# Fitting a helical minibinder to a fungal gag domain

The surface this binder covers stretches from the target's N-terminus and a nearby loop, across a group of helices, to another loop on the far side. It mixes hydrophobic side chains, charged groups and exposed backbone. The target is a retrotransposon gag domain-containing protein from Atheliaceae, possibly just one domain of it, and the binder has 81 residues, with two helices facing this surface.

Target sequence: MASAYWAAFAPAFIRDSQAGFAAEFARLAAQKRWNPRSKAWRRERIRCYSQEFEALYGASDKLEGWVLLCAEVGAKEIPASKTQAKKILNRTWVNLVDLMECRATANPVFTHRSRNALRDYTIEEDKIFPKKAAKNNGFLSVLLIHVFSS

Starting binder: PRRPRGRSGRARRRRRRRQYLRLEALIAAREIELMERVLPRLEEQQAERGDPSLAKLIADFSDLLEEEEEALEEYERELAS

A model of the two together, with the target as the first chain:
């Protein structure tokens, strides 16, 4: 499903279906003049990214979602449980924003060669997924890179 | 026929609707692709093992695939009209 986040800003802002949600949020924030250091920017980014995630992966407690996620990142194993799926994902270095965008933009999922490569890419490209946007979702606990933790 | 003021408002609403429908169609098509990769492998494993939990997973995926296929057809029909 597509996220409902964007409808609240219509008609002044209309999400471009050909662009990724992170780039569209940056474009919305510029239109709204939300300063990236402001509470408004942070709050709205959490709302946007959370709603994008929920639209794609809302049934995170169901095994079929985990099986599809493992397949999407190129795993050859079909997990028999969420625990096995988490193990597969813990050794797969993908950026969560990129993974979510490949669902909507037909971009292939890129697997980084290491945790450090993923972290450097995530910082360089400003593709940090906010931890608060992912609270209580099992997918995100295994896919988040903690930029500020070792 | 073109009426600048009325057409501008209706054109923006139609553009907004079409953008959301295109995005819905892209997401549905991607999920169908993933399920079409996974489902034959699950069925192969079921033929080998006969596991009730695997049979349930196959049934759940088959239902989801049908739902997404129906949704995609609806989105494409609306985009064509």
């Amino acid at each position: 499903m597509a996220s409902a986040y964007w409808a609240a800003f219509a008609p002044a802002f209309i999400r471009d279906s050909q662009a990724g949600f992170a780039a569209e949020f940056a474009r919305l924030a510029a239109q709204k003049r939300w300063n990236p250091r402001s509470k408004a920017w942070r709050r709205e980014r959490i709302r946007c990214y959370s709603q994008e995630f929920e639209a794609l992966y809302g049934a995170s407690d169901k095994l079929e979602g985990w099986v599809l996620l493992c397949a999407e990142v190129g795993a050859k194993e079909i997990p028999a449980s969420k625990t096995q799926a988490k193990k597969i994902l813990n050794r797969t270095w993908v950026n969560l924003v990129d993974l979510m965008e490949c669902r909507a933009t037909a971009n292939p999922v890129f697997t980084h060669r290491s945790r450090n490569a993923l972290r450097d890419y995530t910082i360089e490209e400003d593709k940090i997924f906010p931890k608060k946007a992912a609270k209580n979702n099992g997918f995100l606990s295994v896919l988040l890179i903690h930029v500020f933790s070792s | 026929p073109r009426r600048p003021r009325g057409r501008s408002g209706r054109a923006r609403r139609r553009r907004r609707r079409r953008q959301y429908l295109r995005l819905e169609a892209l997401i549905a098509a991607r999920e169908i692709e993933l399920m079409e990769r996974v489902l034959p492998r699950l069925e192969e494993q079921q033929a080998e093992r006969g596991d009730p939990s695997l049979a349930k997973l196959i049934a759940d995926f088959s239902d989801l695939l049908e739902e997404e296929e129906e949704a995609l057809e609806e989105y494409e029909r609306e985009l064509a009209s």

Every structure and outcome here is computed, and none is a measurement. Each variant is compared with the template, meaning the best design so far.

## F61P

Does F61P disrupt the binder's association with the target? Prediction: yes, severely.

In the binder's second helix, Phe61 lies against the target's Glu64, Val67 and Leu68. With proline, no reliable binding arrangement emerges. Proline removes the aromatic surface and lacks the backbone NH a helix needs, so both packing and helix shape probably suffer. Phe61 stays.

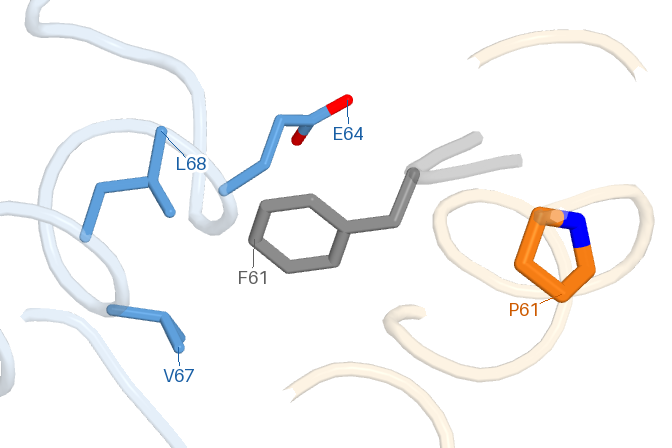
F61P laid onto the template's pose near target Glu64, Val67 and Leu68, with the old side chain gray, the new one orange and target residues blue. Only one of the repeated predictions is pictured each time, with dashes for its possible hydrogen bonds; the text follows the consensus of the predictions, so the two can differ.

## R37V

Is the R37V variant going to bind the target worse? Prediction: yes, worse.

Arg37, in the binder's first helix, only grazes target Ala71, and valine makes no lasting contact. Binder Arg41 also loses its hydrogen bond to the backbone of target Lys76. A short, branched residue may support this stretch of helix less well than arginine, which is retained.

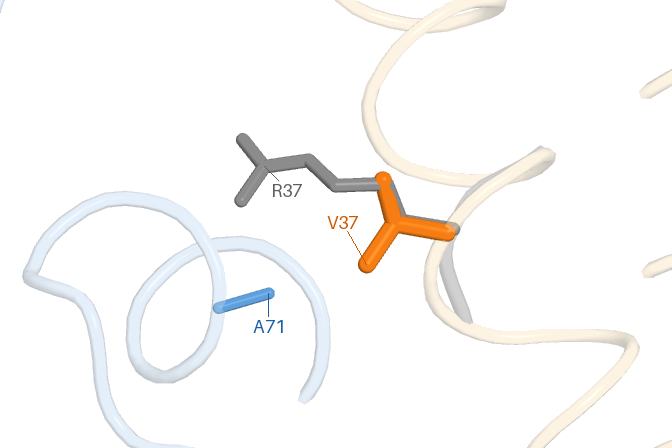
R37V beside target Ala71.

## Q45L

Would Q45L help or hurt the interaction with the target? Prediction: hurt, badly.

Gln45, farther along the first helix, just brushes target Ile78. Leucine might seem a natural partner for isoleucine, yet the variant has no dependable pose. So faint a contact does not explain so large a drop. The template is unchanged.

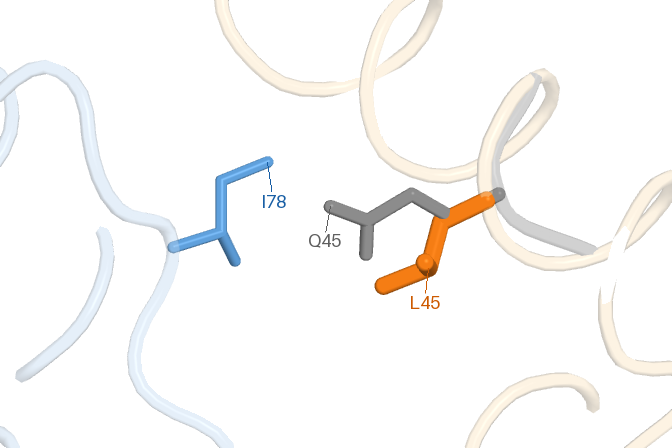
Q45L laid onto the template's pose next to target Ile78.

## L34V

Does L34V disrupt association with the target? Prediction: yes, strongly.

Leu34, in the first helix, rests against target Glu72. With valine, the binder's placement becomes uncertain. Valine is still hydrophobic, but it is shorter and less comfortable in a helix, and either difference could matter. Leucine remains.

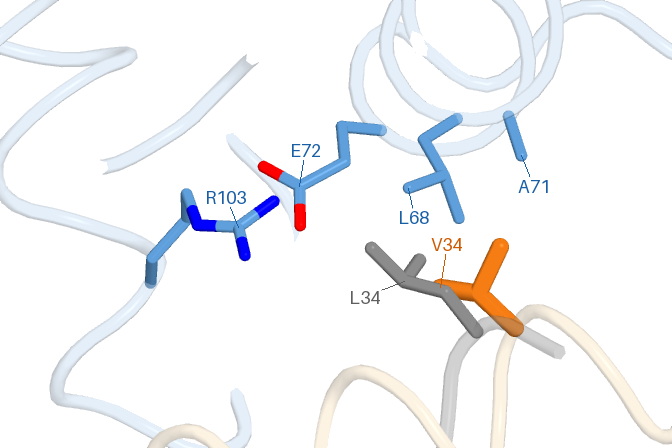
L34V among target Leu68, Ala71, Glu72 and Arg103.

## Y20W

Is the Y20W variant going to bind worse? Prediction: no, better.

Tyr20, in the first helix, lightly touches target Ser3, while tryptophan lightly touches Ala2. The larger ring may cover the target's N-terminus better, though these slight contacts offer little explanation. Y20W becomes the template.

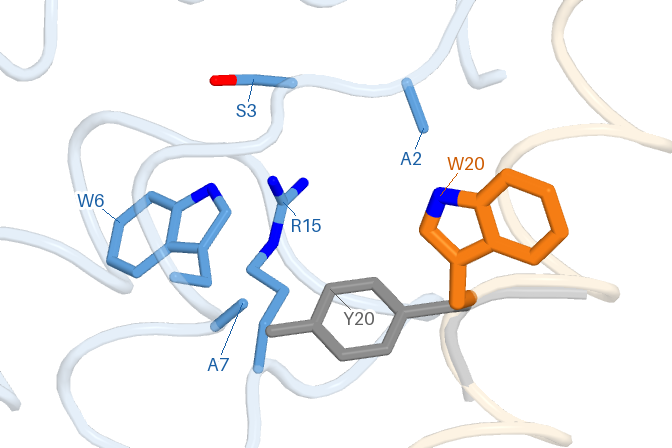
Y20W near target Ala2, Ser3, Trp6, Ala7 and Arg15.

## Q19L

Would Q19L help or hurt the interaction? Prediction: hurt, by a wide margin.

The binder's Gln19 sits against target Ile14 and hydrogen-bonds to both the backbone and side chain of Ser17. Leucine, lacking a polar tip, leans on target Arg15 instead. Binder Glu24 gains a backbone bond to target Met1, but packing on Ala104 and Val67 weakens. Losing the Ser17 bonds probably loosens an anchor, and Gln19 is kept.

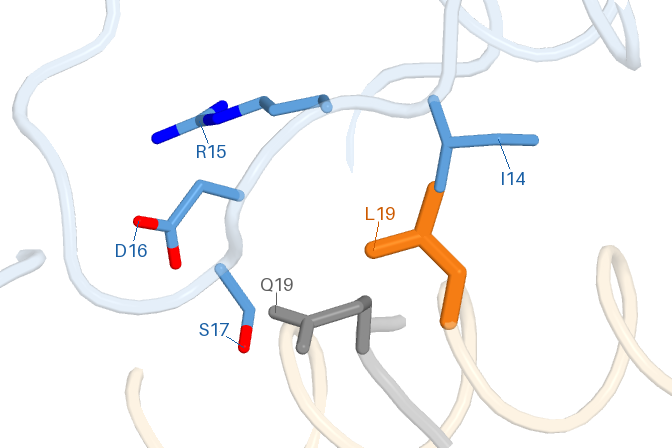
Q19L alongside target Ile14, Arg15, Asp16 and Ser17.

## R41M

Does R41M disrupt association? Prediction: yes, it does.

Binder Arg41 packs against target Ile78 and donates a hydrogen bond to the Lys76 backbone. Methionine preserves the packing but cannot supply that bond, suggesting that this loop suits a long side chain with a polar end. Arginine stays.

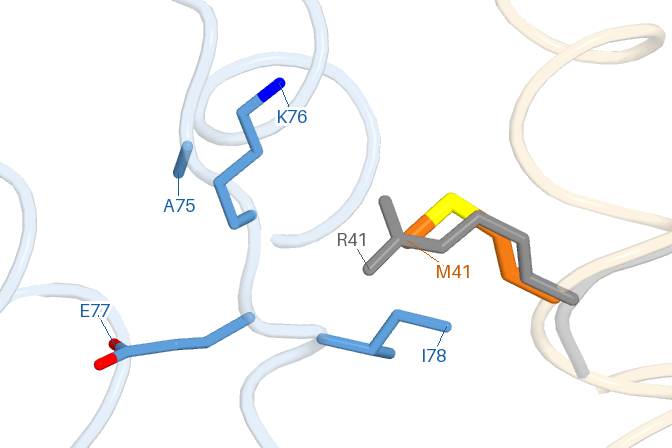
R41M by target Lys76, Glu77 and Ile78.

## I27D

Is the I27D variant going to bind worse? Prediction: yes, much worse.

Ile27, in the first helix, nestles among target Ala2, Leu56 and Ala104. Aspartate leaves the binder without a convincing pose. Shedding water to place a charge among these nonpolar groups is likely costly. The template keeps Ile27.

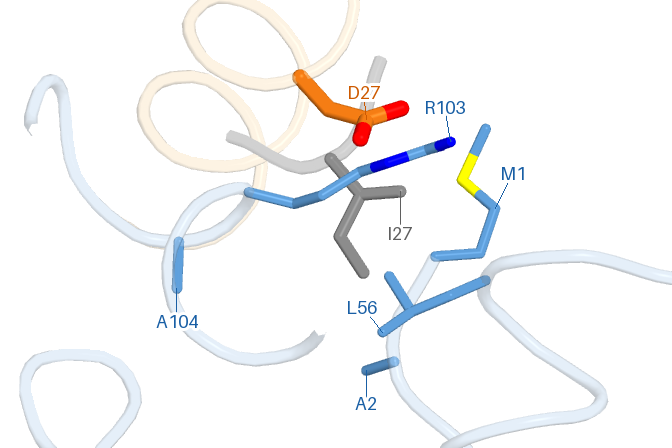
I27D among target Met1, Ala2, Leu56, Arg103 and Ala104.

## E31H

Would E31H help or hurt the interaction? Prediction: help.

Binder Glu31 forms a salt bridge with target Arg103, whereas histidine hydrogen-bonds to the backbone of Leu56. Its neighbors adjust: Trp20 settles onto target Ala2 and Ser3, and Arg30 onto Leu56. Meanwhile, binder Leu23 leaves Ala2, and Ile27 leaves Leu56 and Ala104. The backbone bond and repacking appear to outweigh the lost charge pair. The template now carries Y20W/E31H.

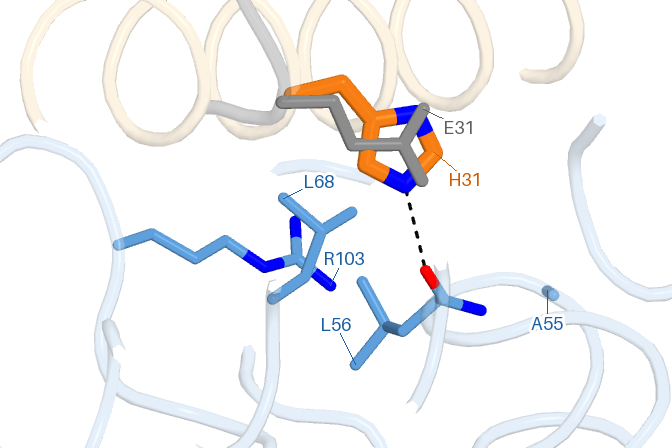
E31H near target Ala55, Leu56, Leu68 and Arg103.

## L26I

Does L26I disrupt association? Prediction: yes, severely.

Leu26, in the first helix, skims target Ser17 and Arg103. Isoleucine packs against Ser17 and Ala104, but the binder shifts. Its Gln19 loses the Ser17 hydrogen bonds, and its Arg16 comes off target Ala10. Branching nearer the backbone may force a local fit at the expense of those contacts. Leu26 is retained.

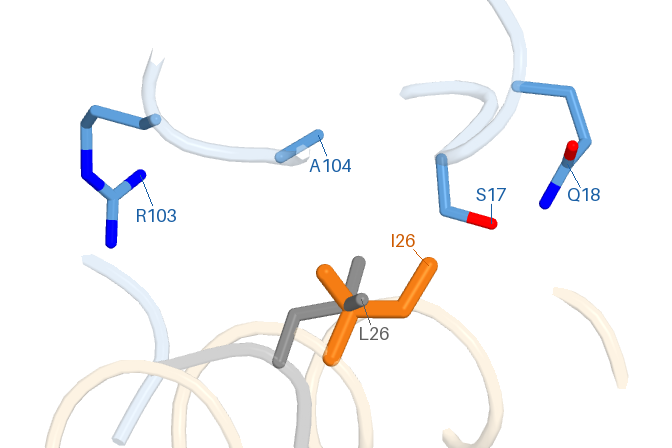
L26I beside target Ser17, Gln18, Arg103 and Ala104.

## Q19L on the Y20W/E31H template

Is Q19L going to bind worse in this background? Prediction: yes, far worse.

Leucine this time keeps glutamine's packing on target Ile14, but again forfeits the Ser17 bonds. Binder Trp20 trades target Ser3 for Trp6, Arg16 leaves Ala10, and Arg30 loses a hydrogen bond to Tyr57. Packing alone seems insufficient at position 19, so glutamine remains.

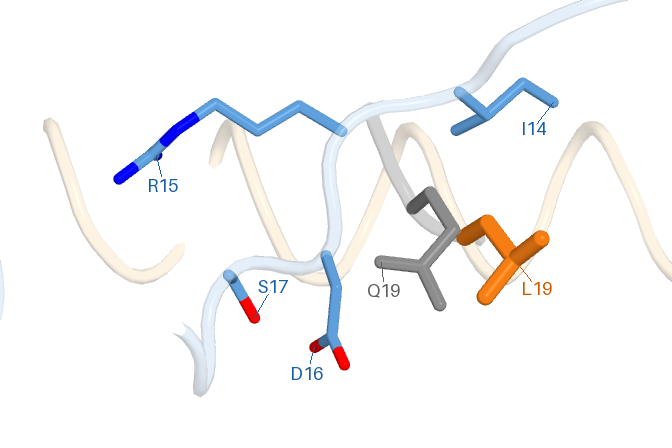
Q19L on the Y20W/E31H template, near target Ile14 and Ser17.

## F61P on the Y20W/E31H template

Would F61P help or hurt here? Prediction: hurt, heavily.

Binder Phe61 still covers target Glu64, Val67 and Leu68, and proline again yields no trustworthy pose. The substitutions in the first helix apparently cannot offset a lost ring and a possible kink in the second. The template stands.

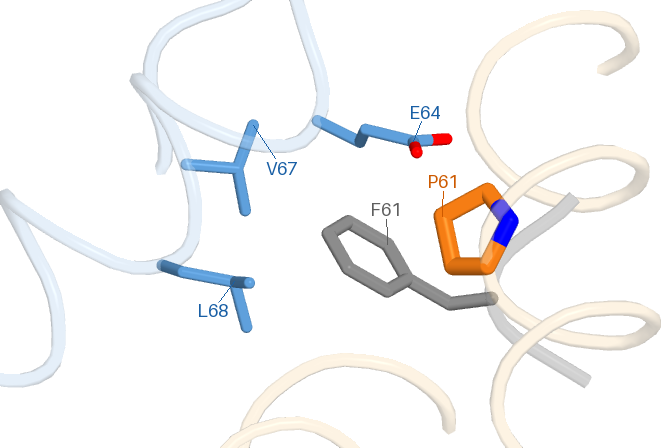
F61P on the Y20W/E31H template, facing target Glu64, Val67 and Leu68.

## L23T

Does L23T disrupt association? Prediction: yes, strongly.

Binder Leu23 now lies against target Arg15 and Ser17, while the smaller threonine holds no steady contact. Binder Gln19 swaps its Ser17 bonds for one to the Arg15 backbone, and Trp20 leaves Ala2. New contacts with target Ala55 do not compensate. Leucine may be the right size to space the helix from this loop, and it stays.

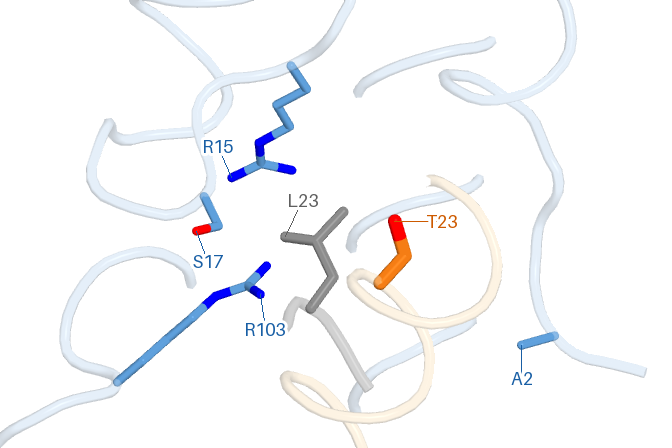
L23T near target Ala2, Arg15, Ser17 and Arg103.

## I27D on the Y20W/E31H template

Is I27D going to bind worse in this setting? Prediction: yes, much worse.

Here binder Ile27 packs only on target Ala2. Aspartate touches Met1 and Ala2, hydrogen-bonds to the Met1 backbone and forms a salt bridge with Arg103. However, binder Gln19 lets go of Ser17 and Trp20 of Ala2. Satisfying the charge may draw the helix away from more useful contacts. Isoleucine is kept.

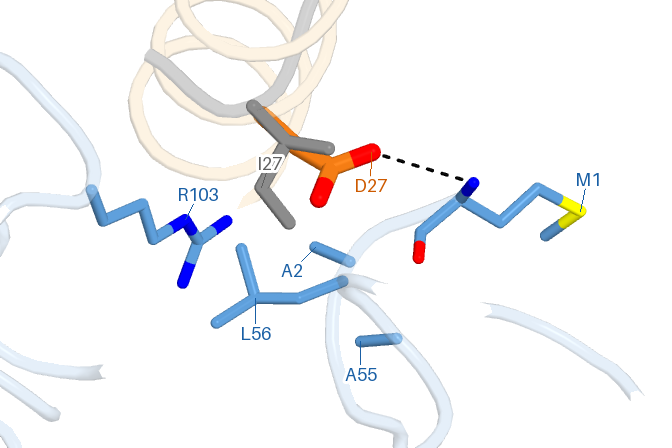
I27D on the Y20W/E31H template, near target Met1, Ala2 and Arg103.

## D60S

Would D60S help or hurt the interaction? Prediction: hurt.

Asp60, in the second helix, sits close to the like charge of target Glu64. Serine removes that repulsion, touching Glu64 and hydrogen-bonding to it. Far away, though, binder Gln19 loses its Ser17 bonds, Arg16 moves from target Ala10 to Pro11, and Trp20 picks up Trp6 and Ala7. That rearrangement may explain the drop, but its cause is unclear. Asp60 remains.

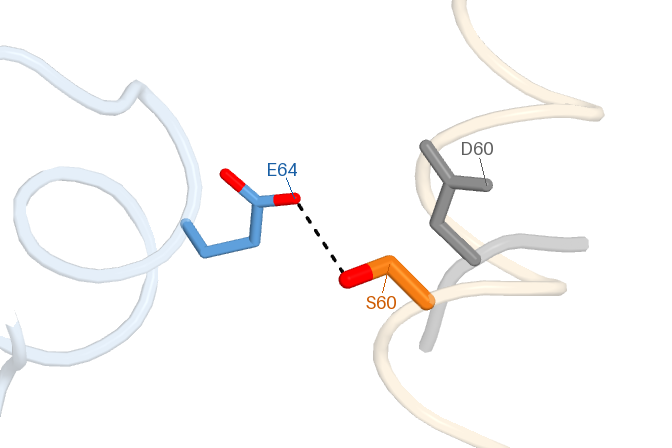
D60S opposite target Glu64.

## I27W

Does I27W disrupt association? Prediction: yes, severely.

Where binder Ile27 meets only target Ala2, tryptophan also reaches Met1, Glu52, Ala55 and Leu56. Binder Arg37 gains a salt bridge with target Glu72, but Gln19 loses its Ser17 bonds and Arg16 leaves Ala10. The big ring probably levers the helix out of place. Together with aspartate, it suggests a site suited to a compact hydrophobic residue, and Ile27 stays.

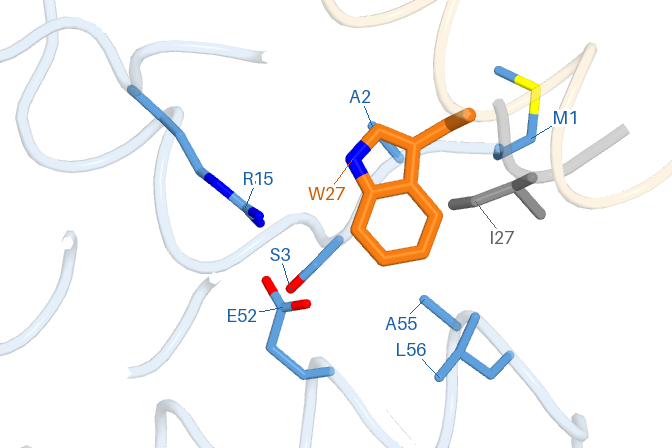
I27W among target Met1, Ala2, Glu52, Ala55 and Leu56.

## L23Y

Is the L23Y variant going to bind worse? Prediction: yes, far worse.

Tyrosine keeps binder Leu23's packing on target Arg15 and Ser17, extends it to Trp6 and Arg103, and hydrogen-bonds to Trp6, Arg15, Glu52 and Arg103. Yet, as with threonine, the binder's Gln19 and Trp20 lose their holds on Ser17 and Ala2. Both smaller and larger polar replacements seem to upset the fit. The template keeps leucine.

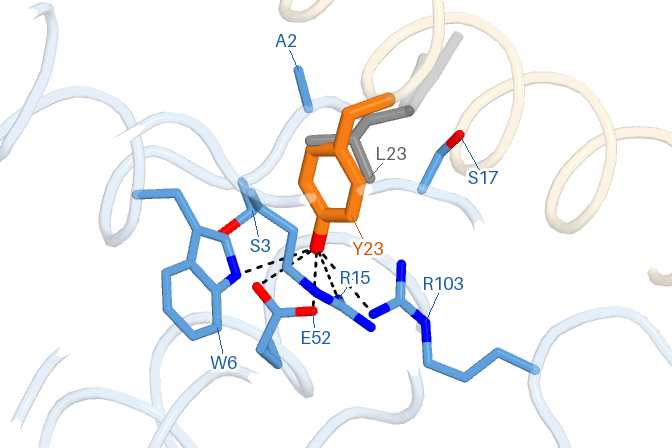
L23Y surrounded by target Trp6, Arg15, Ser17, Glu52 and Arg103.

## Q45A

Would Q45A help or hurt the interaction? Prediction: hurt, badly.

In this template, binder Gln45 packs on target Ile78 and hydrogen-bonds to its backbone. Alanine makes no stable contact. Binder Val38 also leaves Ile78, and distant Trp20 leaves Ala2 and Ser3. Since leucine also fares poorly, glutamine's combination of reach and polarity is probably what counts. It is retained.

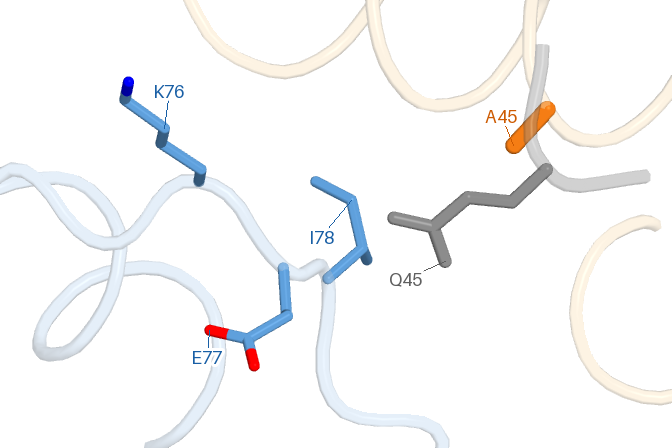
Q45A beside target Lys76, Glu77 and Ile78.

## What the predictions favor for this target

The best design is Y20W/E31H. It is predicted to bind far better than the starting design, with a confidently modelled interface.

Final binder: PRRPRGRSGRARRRRRRRQWLRLEALIAARHIELMERVLPRLEEQQAERGDPSLAKLIADFSDLLEEEEEALEEYERELAS

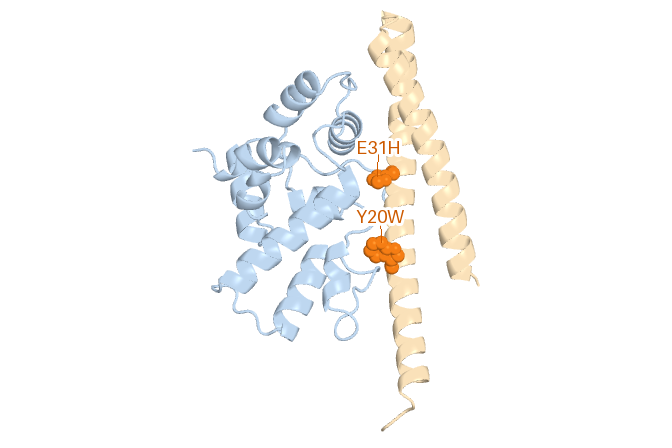
The final complex, with the target pale blue, the binder pale orange and the side chains that differ from the start as orange spheres.

The predictions favor polar side chains that reach the target's backbone: binder Gln19 at Ser17, His31 at Leu56 and Gln45 at Ile78. Arginine is preferred to the nonpolar alternatives tried at binder positions 37 and 41, near target Ala71 and Ile78. Binder Arg30, never varied, adds a salt bridge with target Glu72 and bonds to Tyr57 and the backbone of Leu99, Met100 and Cys102.

Between these polar contacts, the models favor hydrophobic residues of a particular shape. On the binder, that means tryptophan at 20 over the target's N-terminus, leucine at 23, 26 and 34, isoleucine at 27, and phenylalanine at 61 against target Glu64, Val67 and Leu68.

The changes to avoid are proline at binder position 61, nonpolar replacements at 19 and 45, aspartate at 27, bulky rings at 23 and 27, and branching near the backbone at 23, 26, 34 and 37. Above all, the predictions favor preserving the bonds from binder Gln19 to target Ser17: variants that give them up fare worse even when they add contacts or relieve a charge repulsion elsewhere.